The starting design was a 92-residue minibinder that lay against a probable Fe(2+)-trafficking protein from Neisseria meningitidis, mainly through its third helix and third strand.

Target sequence: MARMVFCVKLNKEAEGMKFPPLPNELGKRIFENVSQEAWAAWTRHQTMLINENRLSLADPRAREYLAQQMEQYFFGDGADAVQGYVPQ

Starting binder sequence: SLRPLFVFVFEPGVEKERIIKFVKEALKELNNEEIVKEIERQIRESGDPVIIRLKAEDDEEEDLIEDVARLMYEQSEKTGEVNYDIYITLVN

Computed backbone of the complex, before any changes:
């Protein structure tokens, strides 16, 4: 029987992930609160971020950026574009 | 079609031999010498931080790589010896 979670991204009960996606506190938080479906959507979003911004995973700044984006994607109110945009 | 690429980024400054030992212990129950040898090769060829990239070419490989990720997570939780982050991207 698949483990169910209340997915904060989908705002409904859905099938959870099989194990935490990261061996850290954020990964545990995702495991408890994010469905497999929402994780797959993040995977697609992360791919877009890497490609559009030409990120290198060898670069610690890129990894920090992706970690911030992941936390905002699941648990935050603002997207990167909103936070970084200052209209004149 | 797009398939996942699993990227493991280890904590900077960790000796390669410690990472190799961690991986071999984590994956011993997998009984897959080929993937262990490939991972070891990537570790030895990597700079700092050590980065491992595992690309699935079909569903069977995707299941195998997911098992690798699970077993490494379990080893990290059990021992606390080696820290890393995982990034999953979709590639052709």
């Amino acid at each position: 029987m698949a483990r169910m979670v209340f997915c904060v991204k989908l705002n409904k009960e859905a099938e959870g992930m099989k194990f935490p996606p990261l061996p850290n506190e954020l990964g545990k938080r995702i495991f408890e609160n994010v469905s497999q479906e929402a994780w797959a959507a993040w995977t697609r979003h992360q791919t877009m971020l890497i490609n559009e911004n030409r990120l290198s995973l060898a670069d610690p700044r890129a990894r920090e950026y992706l970690a911030q984006q992941m936390e905002q994607y699941f648990f935050g109110d603002g997207a990167d574009a909103v936070q970084g945009y200052v209209p004149q | 079609s797009l398939r996942p690429l699993f990227v493991f980024v280890f904590e900077p400054g960790v000796e390669k031999e410690r990472i190799i030992k961690f991986v071999k212990e984590a994956l011993k129950e997998l009984n897959n010498e080929e993937i262990v040898k490939e991972i070891e090769r990537q570790i030895r060829e990597s700079g700092d931080p050590v980065i491992i990239r595992l690309k699935a070419e079909d569903d069977e490989e995707e299941d195998l790589i997911e098992d690798v990720a699970r077993l490494m997570y379990e080893q990290s939780e059990k021992t606390g010896e080696v820290n890393y982050d995982i990034y999953i991207t979709l590639v052709n």

None of these binders was made or assayed; all structures and binding effects are computed predictions.

On the binder's third helix, Ala69, Arg70 and Tyr73 gathered around Phe19 in a target loop. Tyr73 also covered target Pro20, Leu22 and Pro23, and Glu77 formed a salt bridge with target Lys28. Along the third strand, Tyr84 met target Pro23, and Tyr87 rested against target Leu57, Arg63 and Leu66. Ile88 and Leu90 made backbone hydrogen bonds to target Gln46 and Thr47, respectively; both touched Thr43 on that target helix, and Leu90 also reached its Arg44. Binder Val7, Val9 and Ile51 contacted target Leu57, Arg63 and Ala58, in that order. Each mutant was compared with its parent, the best design up to that point.

When P49W+R70V was introduced, the prediction was much looser binding. Binder Pro49, in a loop, had only grazed target Ala58 and Arg63, whereas tryptophan lay against Pro60 and Arg63. Val70 kept target Phe19 and added Lys18, but binder Tyr73 and Tyr84 both let go of target Pro23. Disturbed packing along the target loop may have outweighed the new contacts, though neither mutation could be blamed alone.

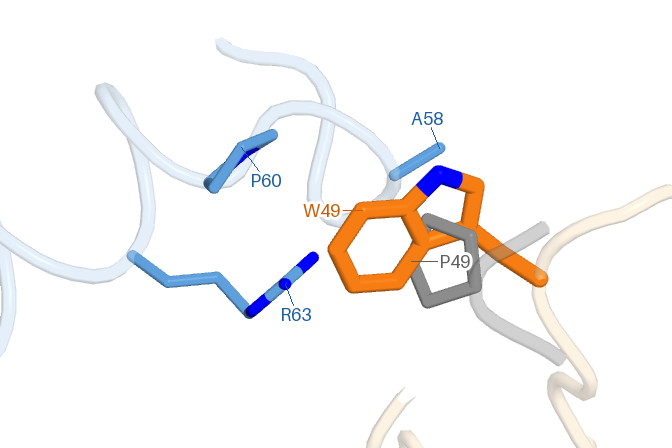
P49W near target Ala58, Pro60 and Arg63, with the old side chain in gray, the new one in orange and target residues in blue. These views use one predicted model apiece and draw its polar contacts as dashes; the text follows the consensus of the predictions, so the two can differ.

In the model, R70I+Y87E rendered the binder far less sticky toward the target. No reliable bound arrangement emerged, so the new contacts could not be read. Putting a carboxylate where a ring had met target Leu57 and Leu66 was plausibly costly, but the mutation beside target Phe19 may also have contributed.

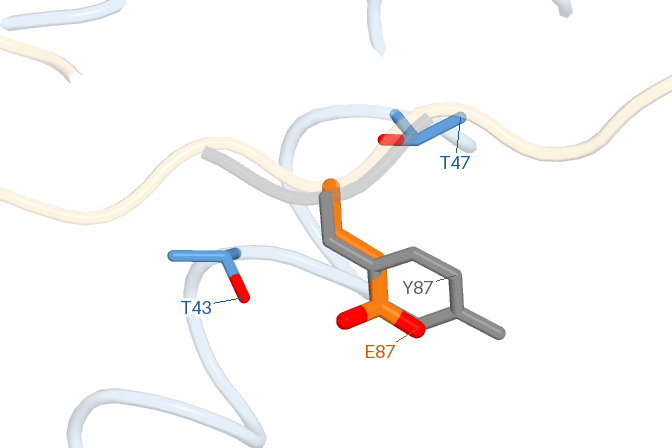
Y87E, with the old binder laid onto the new pose and target Thr43 and Thr47 drawn.

Predicted affinity for Y73M was severely compromised. Methionine reached the same target loop residues as tyrosine, yet binder Glu77 lost its salt bridge and Leu90 came away from target Thr43 and Arg44. A rigid aromatic ring on this helix may have set the binder's orientation in a way that a flexible chain could not.

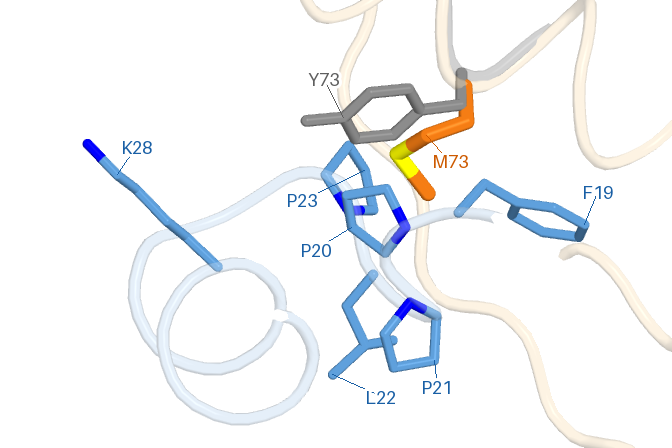
Y73M beside the target's Phe19 to Pro23 stretch and Lys28.

Given I88S, the model expected diminished binding. Serine preserved the backbone hydrogen bond to target Gln46 but gave up the contact with Thr43. Binder Thr89 picked up target Ile50, while the Glu77 salt bridge disappeared. This strand position seemed to need a nonpolar side chain against the threonine as well as its backbone bond.

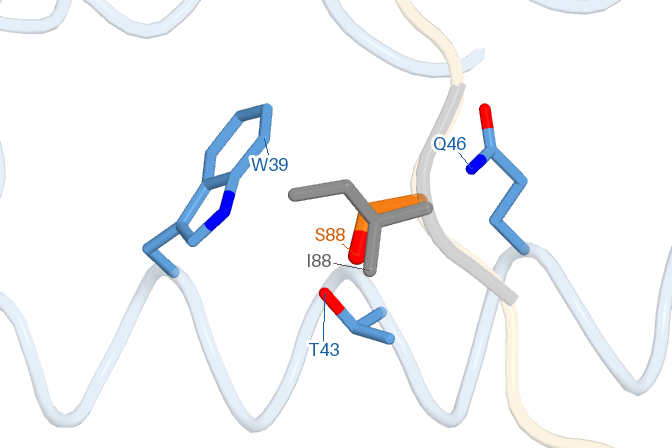
I88S with target Trp39, Thr43 and Gln46.

With S76L introduced, predicted binding held about steady. On the binder's third helix, leucine turned a glancing approach to target Pro23 into a packed contact, while Glu77 parted from target Lys28. The two effects may have cancelled, or both may have been minor. The starting design remained the parent.

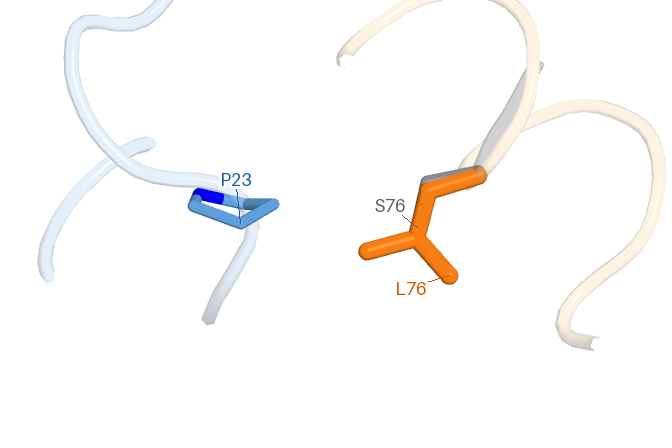
S76L next to target Pro23.

Y87Q left the modelled binder far less sticky toward the target. Tyrosine had spanned target Leu57, Arg63 and Leu66; with glutamine, the binder could not be placed with any certainty. This single mutation suggested that a flexible polar side chain could not replace a ring on that largely nonpolar patch.

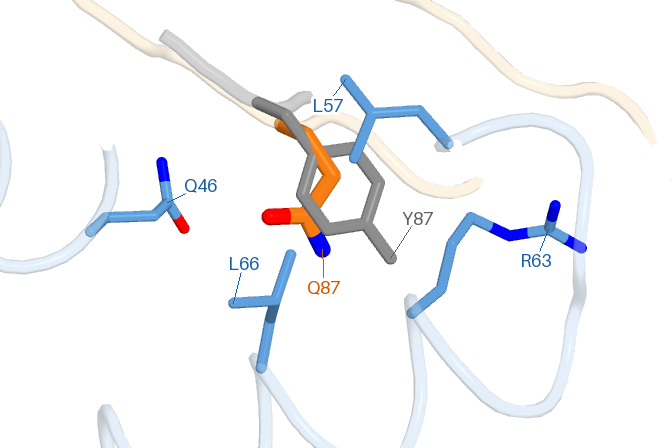
Y87Q among target Gln46, Leu57, Arg63 and Leu66.

Computed affinity for L90F was essentially unaltered, and the mutation was not kept. Like leucine, phenylalanine lay against target Thr43 and Arg44 and held the backbone bond to Thr47. The site apparently had room for a ring without rewarding the extra bulk.

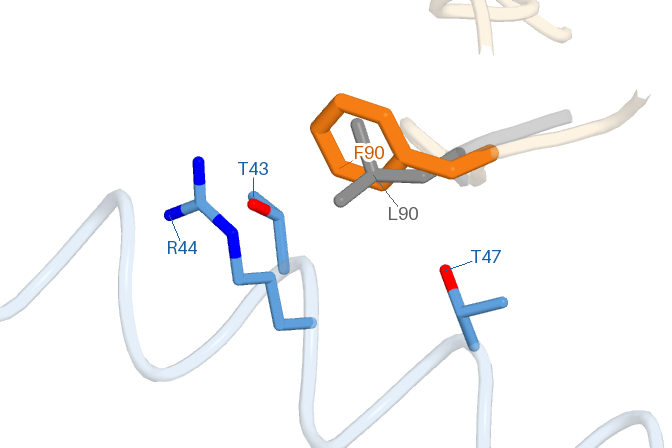
L90F with target Thr43, Arg44 and Thr47.

Given P12E, binding was expected to improve. Proline in this binder loop had made no consistent contact, whereas glutamate formed a salt bridge with target Arg63. The gain probably came from pairing the charge of an arginine that binder Val9 and Tyr87 already flanked. This mutant became the parent.

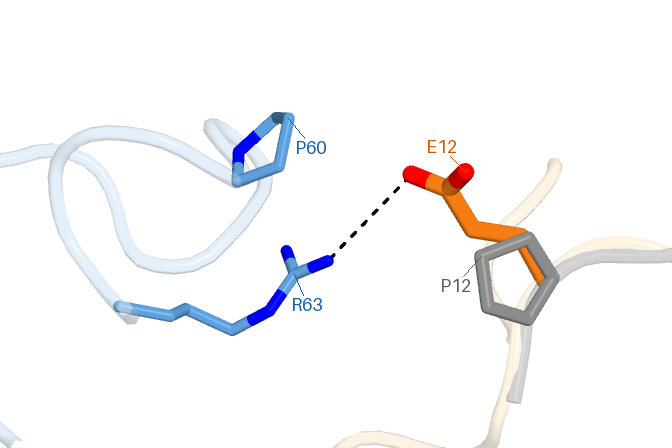
P12E with target Pro60 and Arg63.

When R70E was introduced into that parent, looser binding was predicted. Glutamate still touched target Phe19, but its surroundings shifted: binder Asp85 and Ile86 gained target Leu22 and Phe19, while Tyr73 lost Leu22, Tyr84 lost Pro23 and the Glu77 salt bridge opened. Arginine may have helped seat the helix against the target loop.

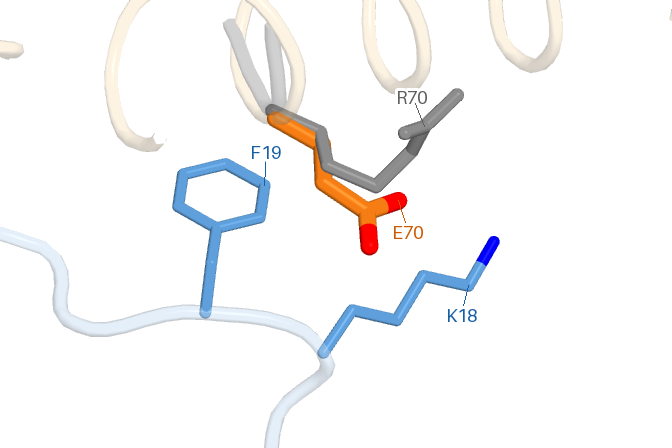
R70E beside target Lys18 and Phe19.

In the prediction, L90T made the binder much less sticky. The backbone bond to target Thr47 survived, but the shorter, more polar threonine no longer reached Thr43 or Arg44. Binder Thr89 gained a contact with Thr47, and the Glu77 salt bridge was lost. As at position 88, the backbone bond appeared insufficient without side-chain packing.

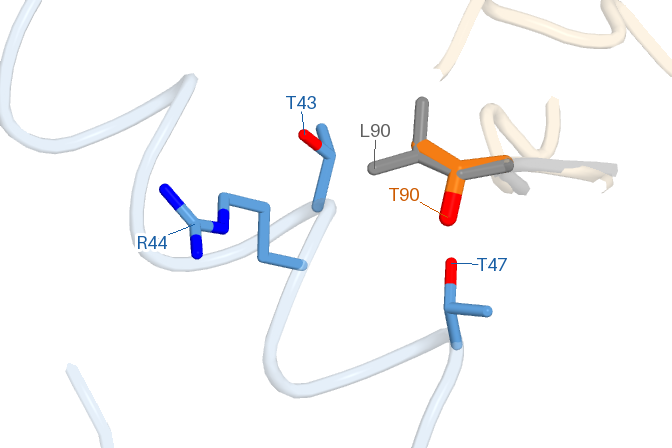
L90T with target Thr43, Arg44 and Thr47.

For L90Y, modelled affinity was about the same as the parent's. Tyrosine retained leucine's contacts and added a hydrogen bond to target Thr43, perhaps one worth little more than the bonds to water it replaced. Leucine stayed.

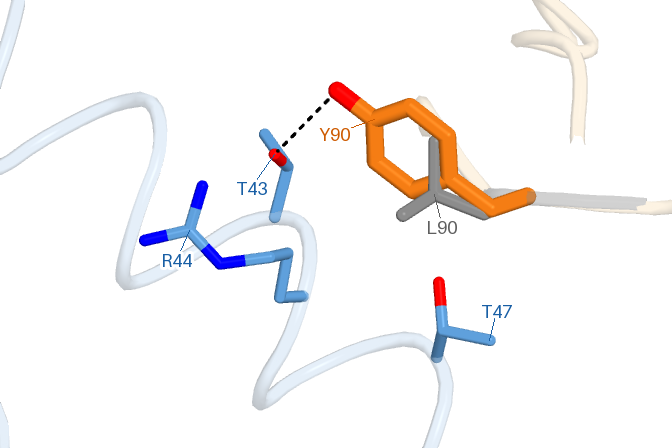
L90Y with target Thr43, Arg44 and Thr47.

Given R70L, the model expected weaker binding. Leucine maintained the contact with target Phe19, which binder Glu66 and Ile86 now joined; Asp85 met target Leu22, and the Glu77 salt bridge broke. The same new Asp85 and Ile86 contacts had accompanied valine and glutamate at position 70, suggesting a shared, less favorable seating. The Phe19 contact alone did not explain the preference for arginine.

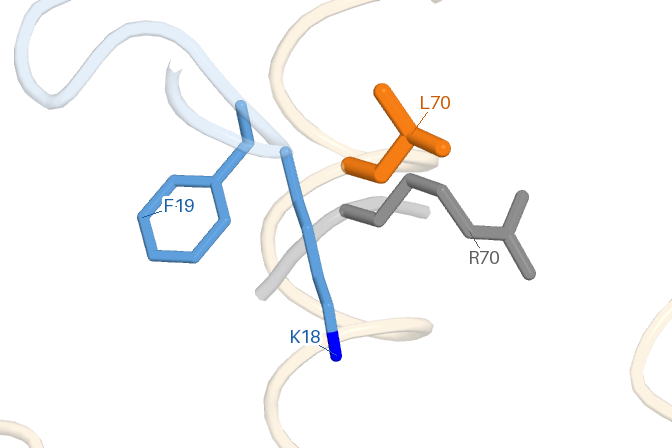
R70L beside target Lys18 and Phe19.

Introducing Y87F gave tighter predicted binding. Phenylalanine met target Leu57, Arg63 and Leu66 just as tyrosine had, so the contacts offered no explanation. One inference, consistent with the glutamine and glutamate mutants, was that this patch preferred a ring with no polar group to bury. Y87F was carried forward with P12E.

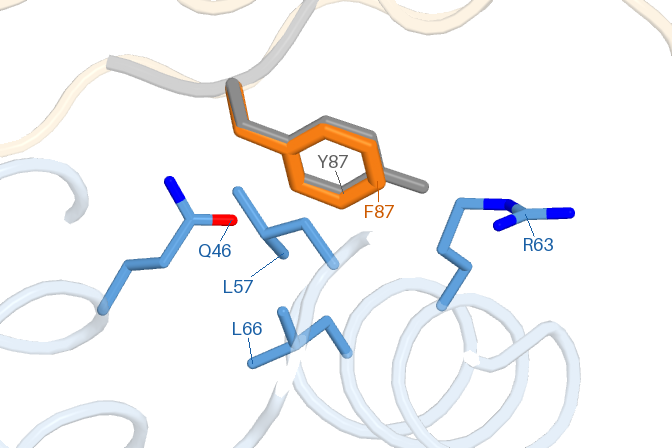
Y87F among target Gln46, Leu57, Arg63 and Leu66.

As modelled, I86V+I88V rendered the binder stickier toward the target, and both mutations were kept. Val86 only brushed target Pro21 and Leu22, as isoleucine had, and now skimmed Pro23 too. Val88 retained the contact with target Thr43 and the backbone bond to Gln46, while binder Asp85 gained a salt bridge with target Arg63. Smaller side chains that still suited a strand may have let it settle into this pairing, but neither mutation was tried alone.

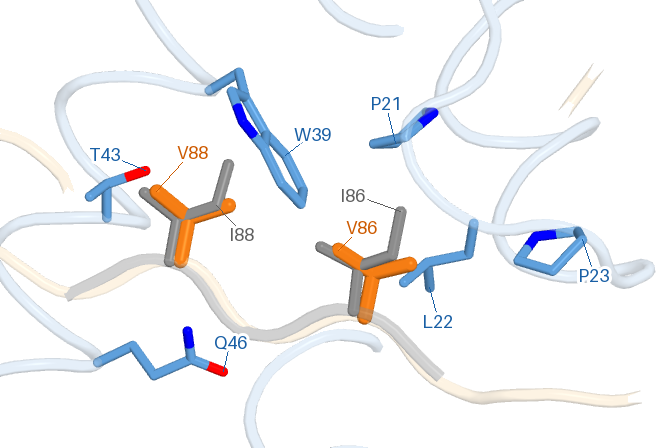
I86V+I88V with target Pro21, Leu22, Pro23, Trp39, Thr43 and Gln46.

The best design overall was P12E+I86V+Y87F+I88V, which had a confidently modelled interface and was predicted to bind far better than the start.

Final binder sequence: SLRPLFVFVFEEGVEKERIIKFVKEALKELNNEEIVKEIERQIRESGDPVIIRLKAEDDEEEDLIEDVARLMYEQSEKTGEVNYDVFVTLVN

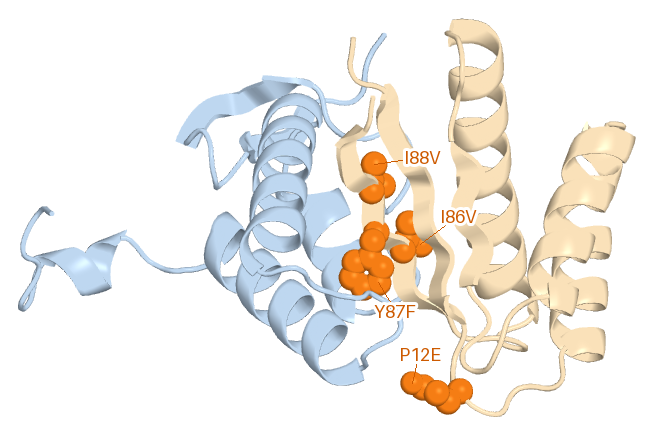
The whole final complex, with the target in pale blue, the binder in pale orange and the side chains that differ from the start as orange spheres.

Taken together, the predictions favored an aromatic ring at binder position 87 against target Leu57, Arg63 and Leu66, with phenylalanine the best of those tried. They also favored acidic partners for target Arg63, supplied by Glu12 and possibly reinforced by Asp85. Along the target helix bearing Thr43, they favored backbone hydrogen bonds backed by nonpolar packing: leucine or an aromatic residue at binder position 90, and a branched hydrophobic residue at 88, where valine did best in combination with Val86. Against the target's Phe19 to Pro23 loop, they favored keeping binder Arg70 and Tyr73.

The predictions argued against glutamine or glutamate at 87, small polar residues at 88 or 90, methionine at 73 and every tested replacement of Arg70. Extra bulk at 76 or 90 brought no expected gain. The salt bridge from binder Glu77 to target Lys28 vanished in several mutants predicted to be weaker, but also in a neutral one, so its own contribution remained uncertain.